Client: Which surface of the target does this nanobody cover?

Consultant: A helix face and neighboring strands and loops on a DUF3081 domain-containing protein from Aeromonadales, where charged residues border a hydrophobic patch. All structures and outcomes here are computed, not measured.

Client: The target sequence is: MQNELDNRIILEVFDKIRRFGEPYEDGHMLEGIVAKSDFDGYSVVLEGSGVTLQLNFHQSYHFEYATTGLKDQFMAKVEYIHRHFNES

The starting nanobody is: EVQLVESGGGLVQPGGSLRLSCAASGFTVSTYNMGWFRQAPGQEREFVALIRKDGGRTDYEDSAKGRFTISRDNAKNTVYLQMNSLKPEDTGVYFCAASDLNTRFEGLYKYWGQGTQVTVSS

Computed backbone of the complex, before any changes:
């Protein structure tokens, strides 16, 4: 659902995973979603179950997924994190 | 209380220079990644430059390279943006901001100043 994919939401979820998630490789993991950023700060990446969402510094994004079903499951988890891990 | 206070904005002719200052209180500037952003009327806030906490490496948006220099004075707890060869498209409100992440994304910056107006008029 493209009109639900707001760059602000992506960044909020990225920040929630970084703040509430566990360290995992070069990033953090929360609810099965890995959040990482590149060394130079140009991009942020959310990954889970073979789905990759990359948001670039110019606010374009790239989605990689094998099936729409996988993308939908991934987005449901992204929305869950957005709603439930609130800042104190 | 954390505060970032920008100063040094003003009206300048194309080709001119300005030096912006960002005085911080409530935290030590060397412990955060510090950035400058700008916003023209009716537009989104855009990344301009950052200086990293870990050794002070700097990064710039493409149009600022070679014209702008971000720097930090830890003794004064202040970050600077030296802007040379100013163009009308540099006009906007310039904001200082702090993040615990090395990032160009404004949405990941934690503390923000109120901004200082820079106007480059032909």
């Amino acid at each position: 659902m493209q009109n639900e994919l707001d760059n602000r939401i992506i960044l909020e979820v990225f920040d929630k995973i970084r703040r509430f998630g566990e360290p995992y490789e070069d990033g953090h993991m929360l609810e099965g979603i890995v959040a990482k950023s590149d060394f130079d700060g140009y991009s942020v990446v959310l990954e889970g179950s073979g789905v990759t969402l990359q948001l670039n510094f110019h606010q374009s994004y790239h989605f990689e997924y094998a099936t729409t079903g996988l993308k939908d499951q991934f987005m449901a988890k992204v929305e869950y994190i957005h709603r439930h891990f609130n800042e104190s | 209380e954390v505060q970032l206070v920008e100063s040094g904005g003003g009206l300048v002719q194309p080709g001119g220079s300005l030096r912006l200052s960002c005085a911080a209180s409530g935290f030590t500037v060397s412990t955060y990644n510090m950035g400058w952003f700008r916003q023209a009327p009716g537009q989104e806030r855009e990344f301009v430059a950052l200086i990293r906490k870990d050794g002070g490496r700097t990064d710039y948006e493409d149009s600022a390279k070679g014209r702008f220099t971000i720097s930090r004075d830890n003794a004064k707890n202040t970050v600077y943006l030296q802007m040379n060869s100013l163009k009308p498209e540099d006009t906007g409100v310039y904001f200082c901001a702090a993040s615990d992440l090395n990032t160009r994304f404004e949405g990941l910056y934690k503390y923000w100043g109120q901004g200082t107006q820079v106007t480059v008029s032909s």

Numbering runs sequentially along each chain. Binder R52, in CDR2, forms a salt bridge with target D40. Does R52->L tend to improve or spoil binding?

Consultant: It seems to do neither in the prediction, so the start remains the running best. L52 makes no lasting contact, and binder L108 loses touch with target D15. The bridge appears dispensable.

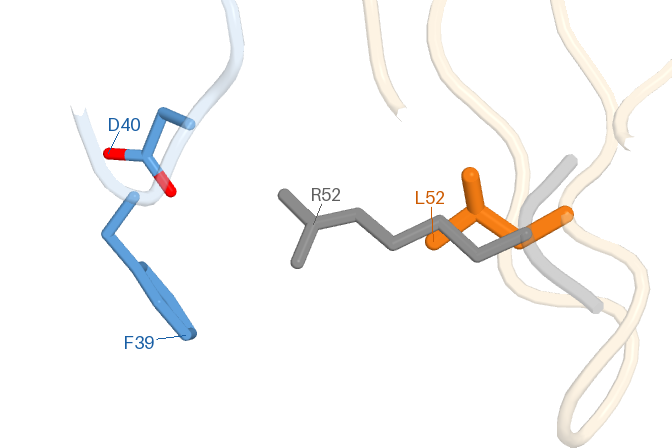
R52->L near target F39 and D40, with the old side chain gray, the new one orange and target residues blue. The close-ups each come from a single predicted structure, whose polar contacts are dashed; the text goes by what most predictions agree on, which may be fewer bonds.

Client: Binder F105, in CDR3, nestles among target L11, Y42, S43, V44, L55 and F57. Does F105->S improve binding, or is it a liability?

Consultant: It's a predicted liability. No reliable placement emerges, probably because small, polar serine cannot fill this hydrophobic patch.

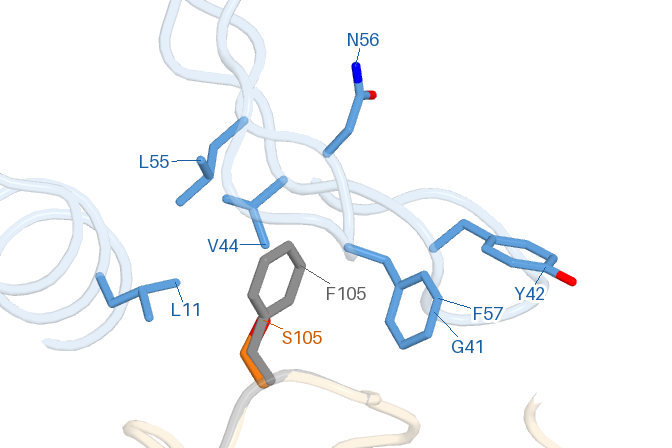
F105->S overlaid on the earlier pose, near target L11, V44, L55 and F57.

Client: In CDR3, D100 forms a salt bridge with target R18, and T103 grazes target G41. What's the verdict on D100->S with T103->S?

Consultant: Unfavorable: weaker predicted binding. The docking is uncertain. Losing the charge pair may matter, but neither mutation is isolated.

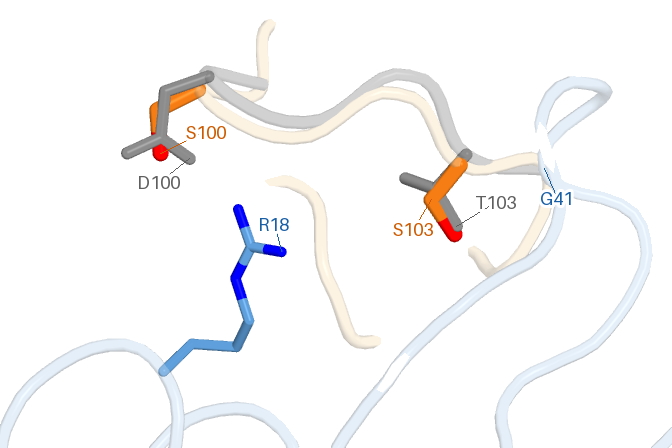
D100->S and T103->S near target R18 and G41.

Client: How would you classify binding after R52->Y, which replaces the arginine paired with target D40?

Consultant: Decreased, as modelled, with no dependable pose. Since leucine is tolerated, I suspect the bulky ring more than the lost bridge.

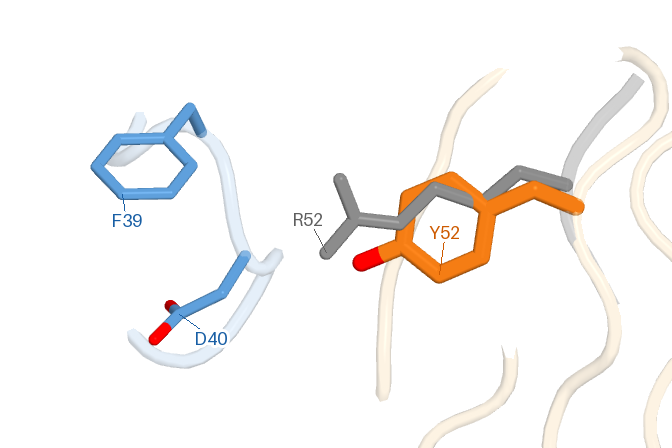
R52->Y near target F39 and D40.

Client: Is binding gained or reduced with D100->W and F105->A, changing target R18's partner and the ring in the hydrophobic patch?

Consultant: Reduced, by prediction, and the binder's position is unclear. Removing either the charge or the ring could be responsible.

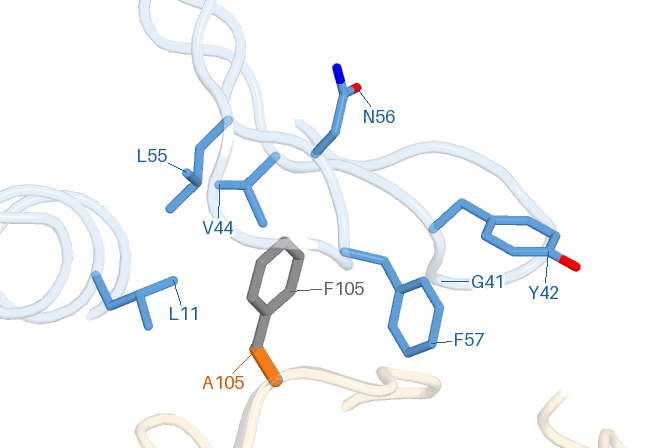
F105->A overlaid on the earlier pose, near target L11, V44, L55 and F57.

Client: CDR3's L101 rests against target F14 and R18. Does L101->K tend to improve or spoil binding?

Consultant: It tends to spoil predicted binding. The contacts are unresolved, but lysine plausibly loses hydrophobic packing and repels target R18.

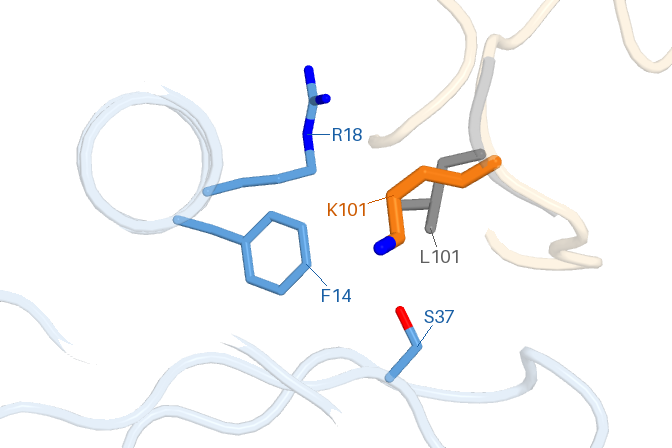
L101->K near target F14, R18 and S37.

Client: F105->Y adds a hydroxyl to the ring touching target V44 and L55. Improvement or liability?

Consultant: A computed liability, without a trustworthy pose. The patch may lack room or a hydrogen-bond partner for the hydroxyl.

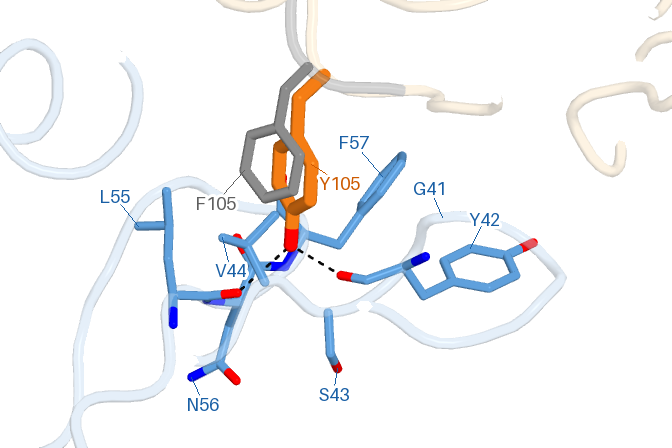
F105->Y near target Y42, V44, L55 and F57.

Client: CDR3's N102 hydrogen-bonds to target F39's backbone, while binder F105 occupies the patch. What's the verdict on N102->V with F105->G?

Consultant: Unfavorable: weaker binding is expected. The complex is poorly defined. Given the other F105 variants, the missing ring is the likelier cause, though this pair cannot establish that.

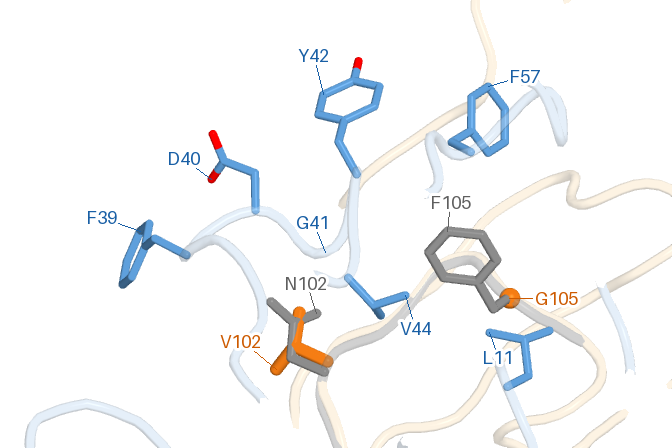
N102->V and F105->G overlaid on the earlier pose, near target F39, V44 and F57.

Client: F105->H puts a different ring against target L11, V44 and L55. Is binding increased, decreased or unchanged?

Consultant: Decreased, in the prediction, with no convincing placement. Histidine is smaller and more polar, suggesting that aromaticity alone is insufficient.

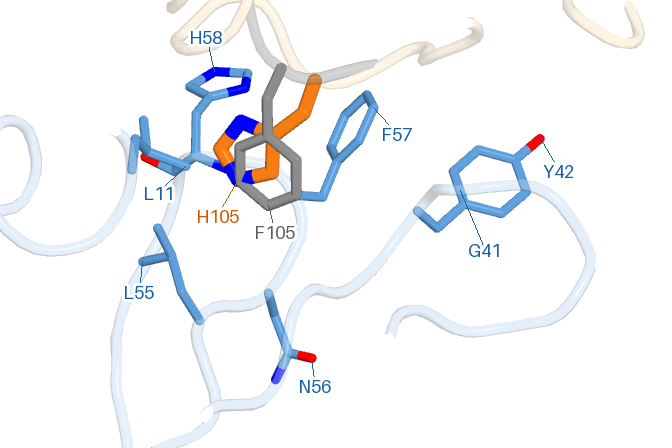
F105->H near target L11, Y42, L55 and F57.

Client: N102->V removes the hydrogen bond to target F39, and K110->D changes a CDR3 residue without stable target contact. Together, is binding gained or reduced?

Consultant: Gained, as modelled, and both mutations enter the running best. V102 only brushes target F39, D40 and G41, while D110 forms a salt bridge with target R18, despite the like-charged target D15 nearby. Better charge matching may explain it, but the two effects cannot be separated.

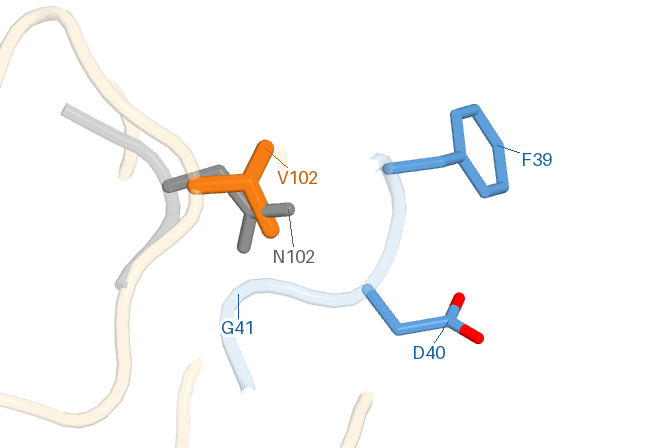
N102->V near target F39, D40 and G41.

Client: CDR3's G107 just skims target D15. Does adding G107->L tend to improve or spoil binding?

Consultant: It tends to improve predicted binding, and is carried forward. L107 lies against target R8, L11, E12 and D15. Binder F105 loses contact with target Y42, and binder L108 with target L11, but the added helix coverage apparently outweighs that.

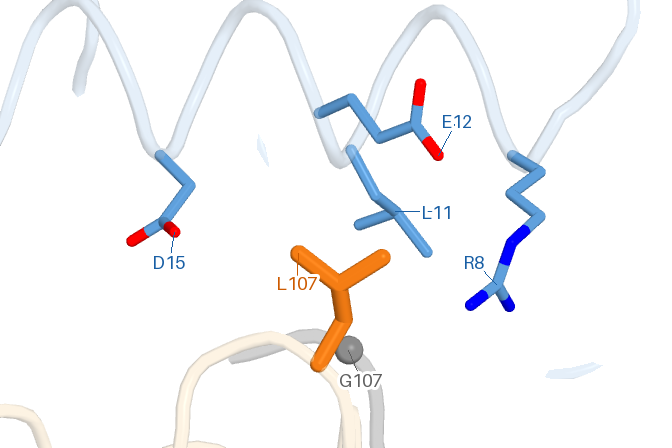
G107->L near target R8, L11, E12 and D15.

Client: CDR3's L108 touches target F14 and D15, and its backbone hydrogen-bonds to target R18. Is L108->E an improvement or a liability?

Consultant: A severe predicted liability against the running best. No credible pose remains. Glutamate probably buries a charge beside target F14 and repels target D15.

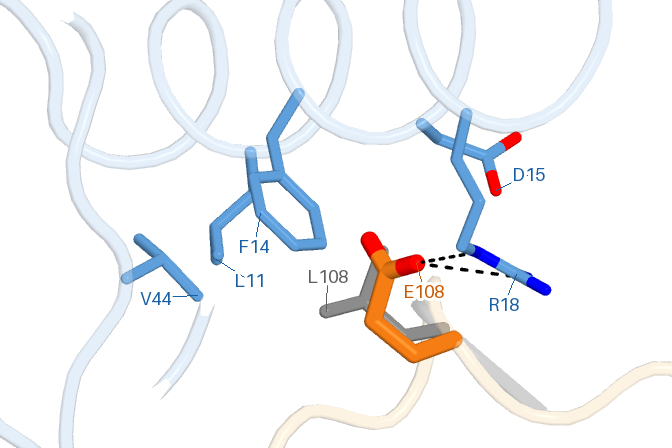
L108->E near target L11, F14, D15 and R18.

Client: Binder D100 still pairs with target R18, and binder F105 touches target L11, S43, V44, L55 and F57. What's the verdict on D100->Q with F105->L?

Consultant: Unfavorable: far weaker predicted binding, with uncertain geometry. Glutamine lacks the charge and leucine the broad, flat ring; either or both could matter.

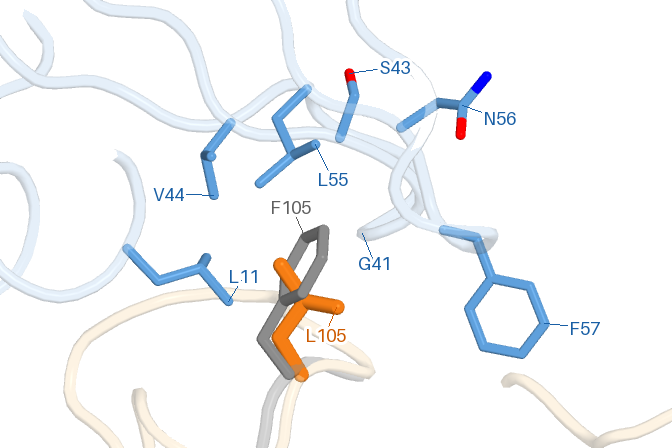
F105->L near target L11, V44, L55 and F57.

Client: How would you classify binding after L108->D, replacing the leucine against target F14 and D15?

Consultant: Greatly decreased, as computed, and the binder cannot be reliably placed. Both acids fare badly, suggesting that this site needs a nonpolar side chain.

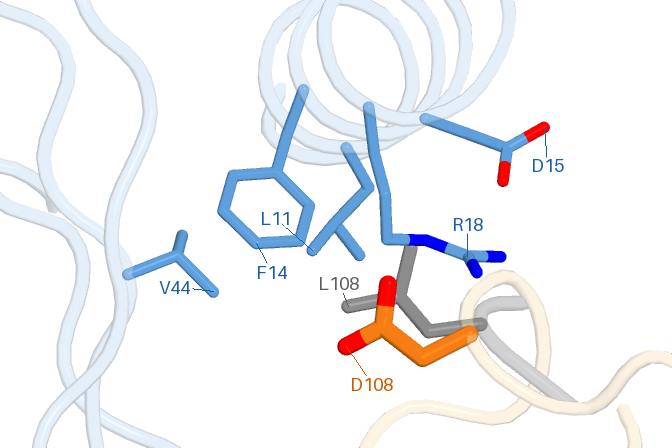
L108->D near target L11, F14, D15 and R18.

Client: Binder V102 lightly touches target F39 through G41. CDR3's R104 contacts target F57 and shares a backbone-to-backbone hydrogen bond with target G41. Is binding gained or reduced with V102->L and R104->I?

Consultant: Neither; predicted binding is about unchanged, so the running best stands. L102 leans on target D40, and I104 keeps arginine's contacts while adding target Y42. Binder L108 regains target L11, and binder F105 trades target F57 for Y42. The extra contacts bring no clear benefit.

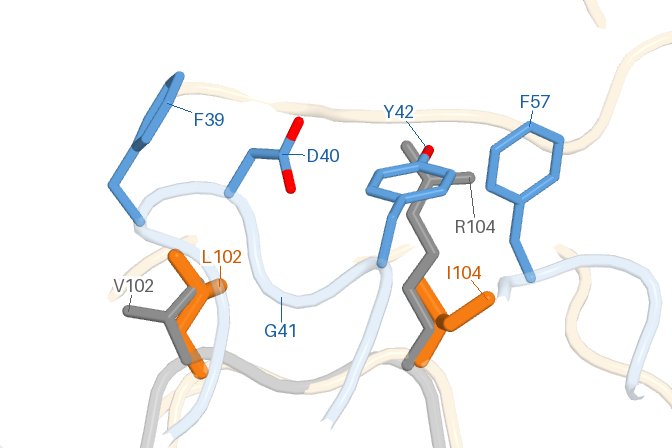
V102->L and R104->I near target D40, G41, Y42 and F57.

Client: Does R104->L alone, at that position beside target G41 and F57, tend to improve or spoil binding?

Consultant: It tends to improve modelled binding, and is kept. L104 retains both contacts, and it and binder F105 now reach target Y42. Leucine's shape may suit these aromatic neighbors. Isoleucine makes the same contacts, though alongside V102->L, so contacts alone don't explain the difference.

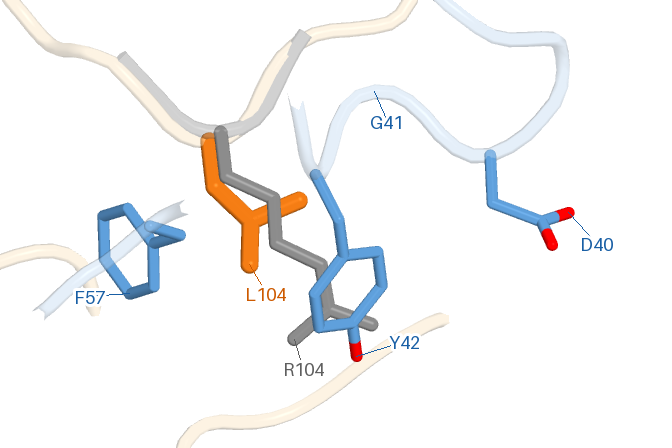
R104->L near target D40, G41, Y42 and F57.

Client: Which design is best overall?

Consultant: The one carrying N102->V, R104->L, G107->L and K110->D. It is predicted to bind far better than the start, with moderate confidence in its interface.

Its sequence is: EVQLVESGGGLVQPGGSLRLSCAASGFTVSTYNMGWFRQAPGQEREFVALIRKDGGRTDYEDSAKGRFTISRDNAKNTVYLQMNSLKPEDTGVYFCAASDLVTLFELLYDYWGQGTQVTVSS

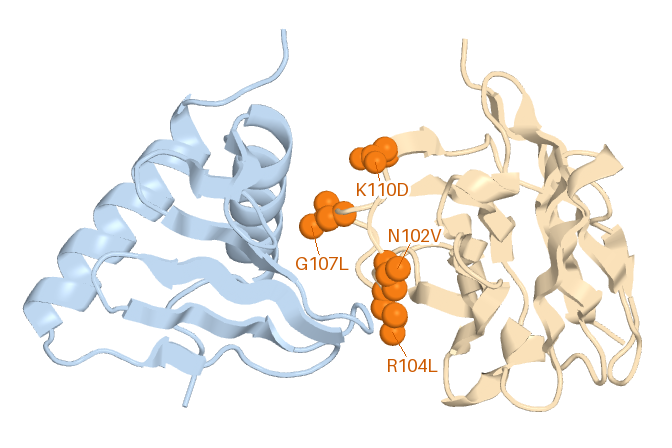
The final complex, with the target pale blue, the binder pale orange and the changed side chains as orange spheres.

Client: What does this target want from a binder?

Consultant: The predictions favor a hydrophobic CDR3 edged with acids. Phenylalanine at 105 fills the central patch, leucines at 101, 107 and 108 cover the helix, and leucine at 104 meets target Y42 and F57 while its backbone bonds to target G41. Binder D100 pairs with target R18, and binder D110 with target R18 and R19, though neither acid's contribution is isolated. Outside CDR3, framework E44 pairs with target R8, and binder R52's bridge to target D40 seems optional.

The predictions disfavor small or polar replacements at 105, even tyrosine, along with lysine at 101, tyrosine at 52 and, especially, acids at 108.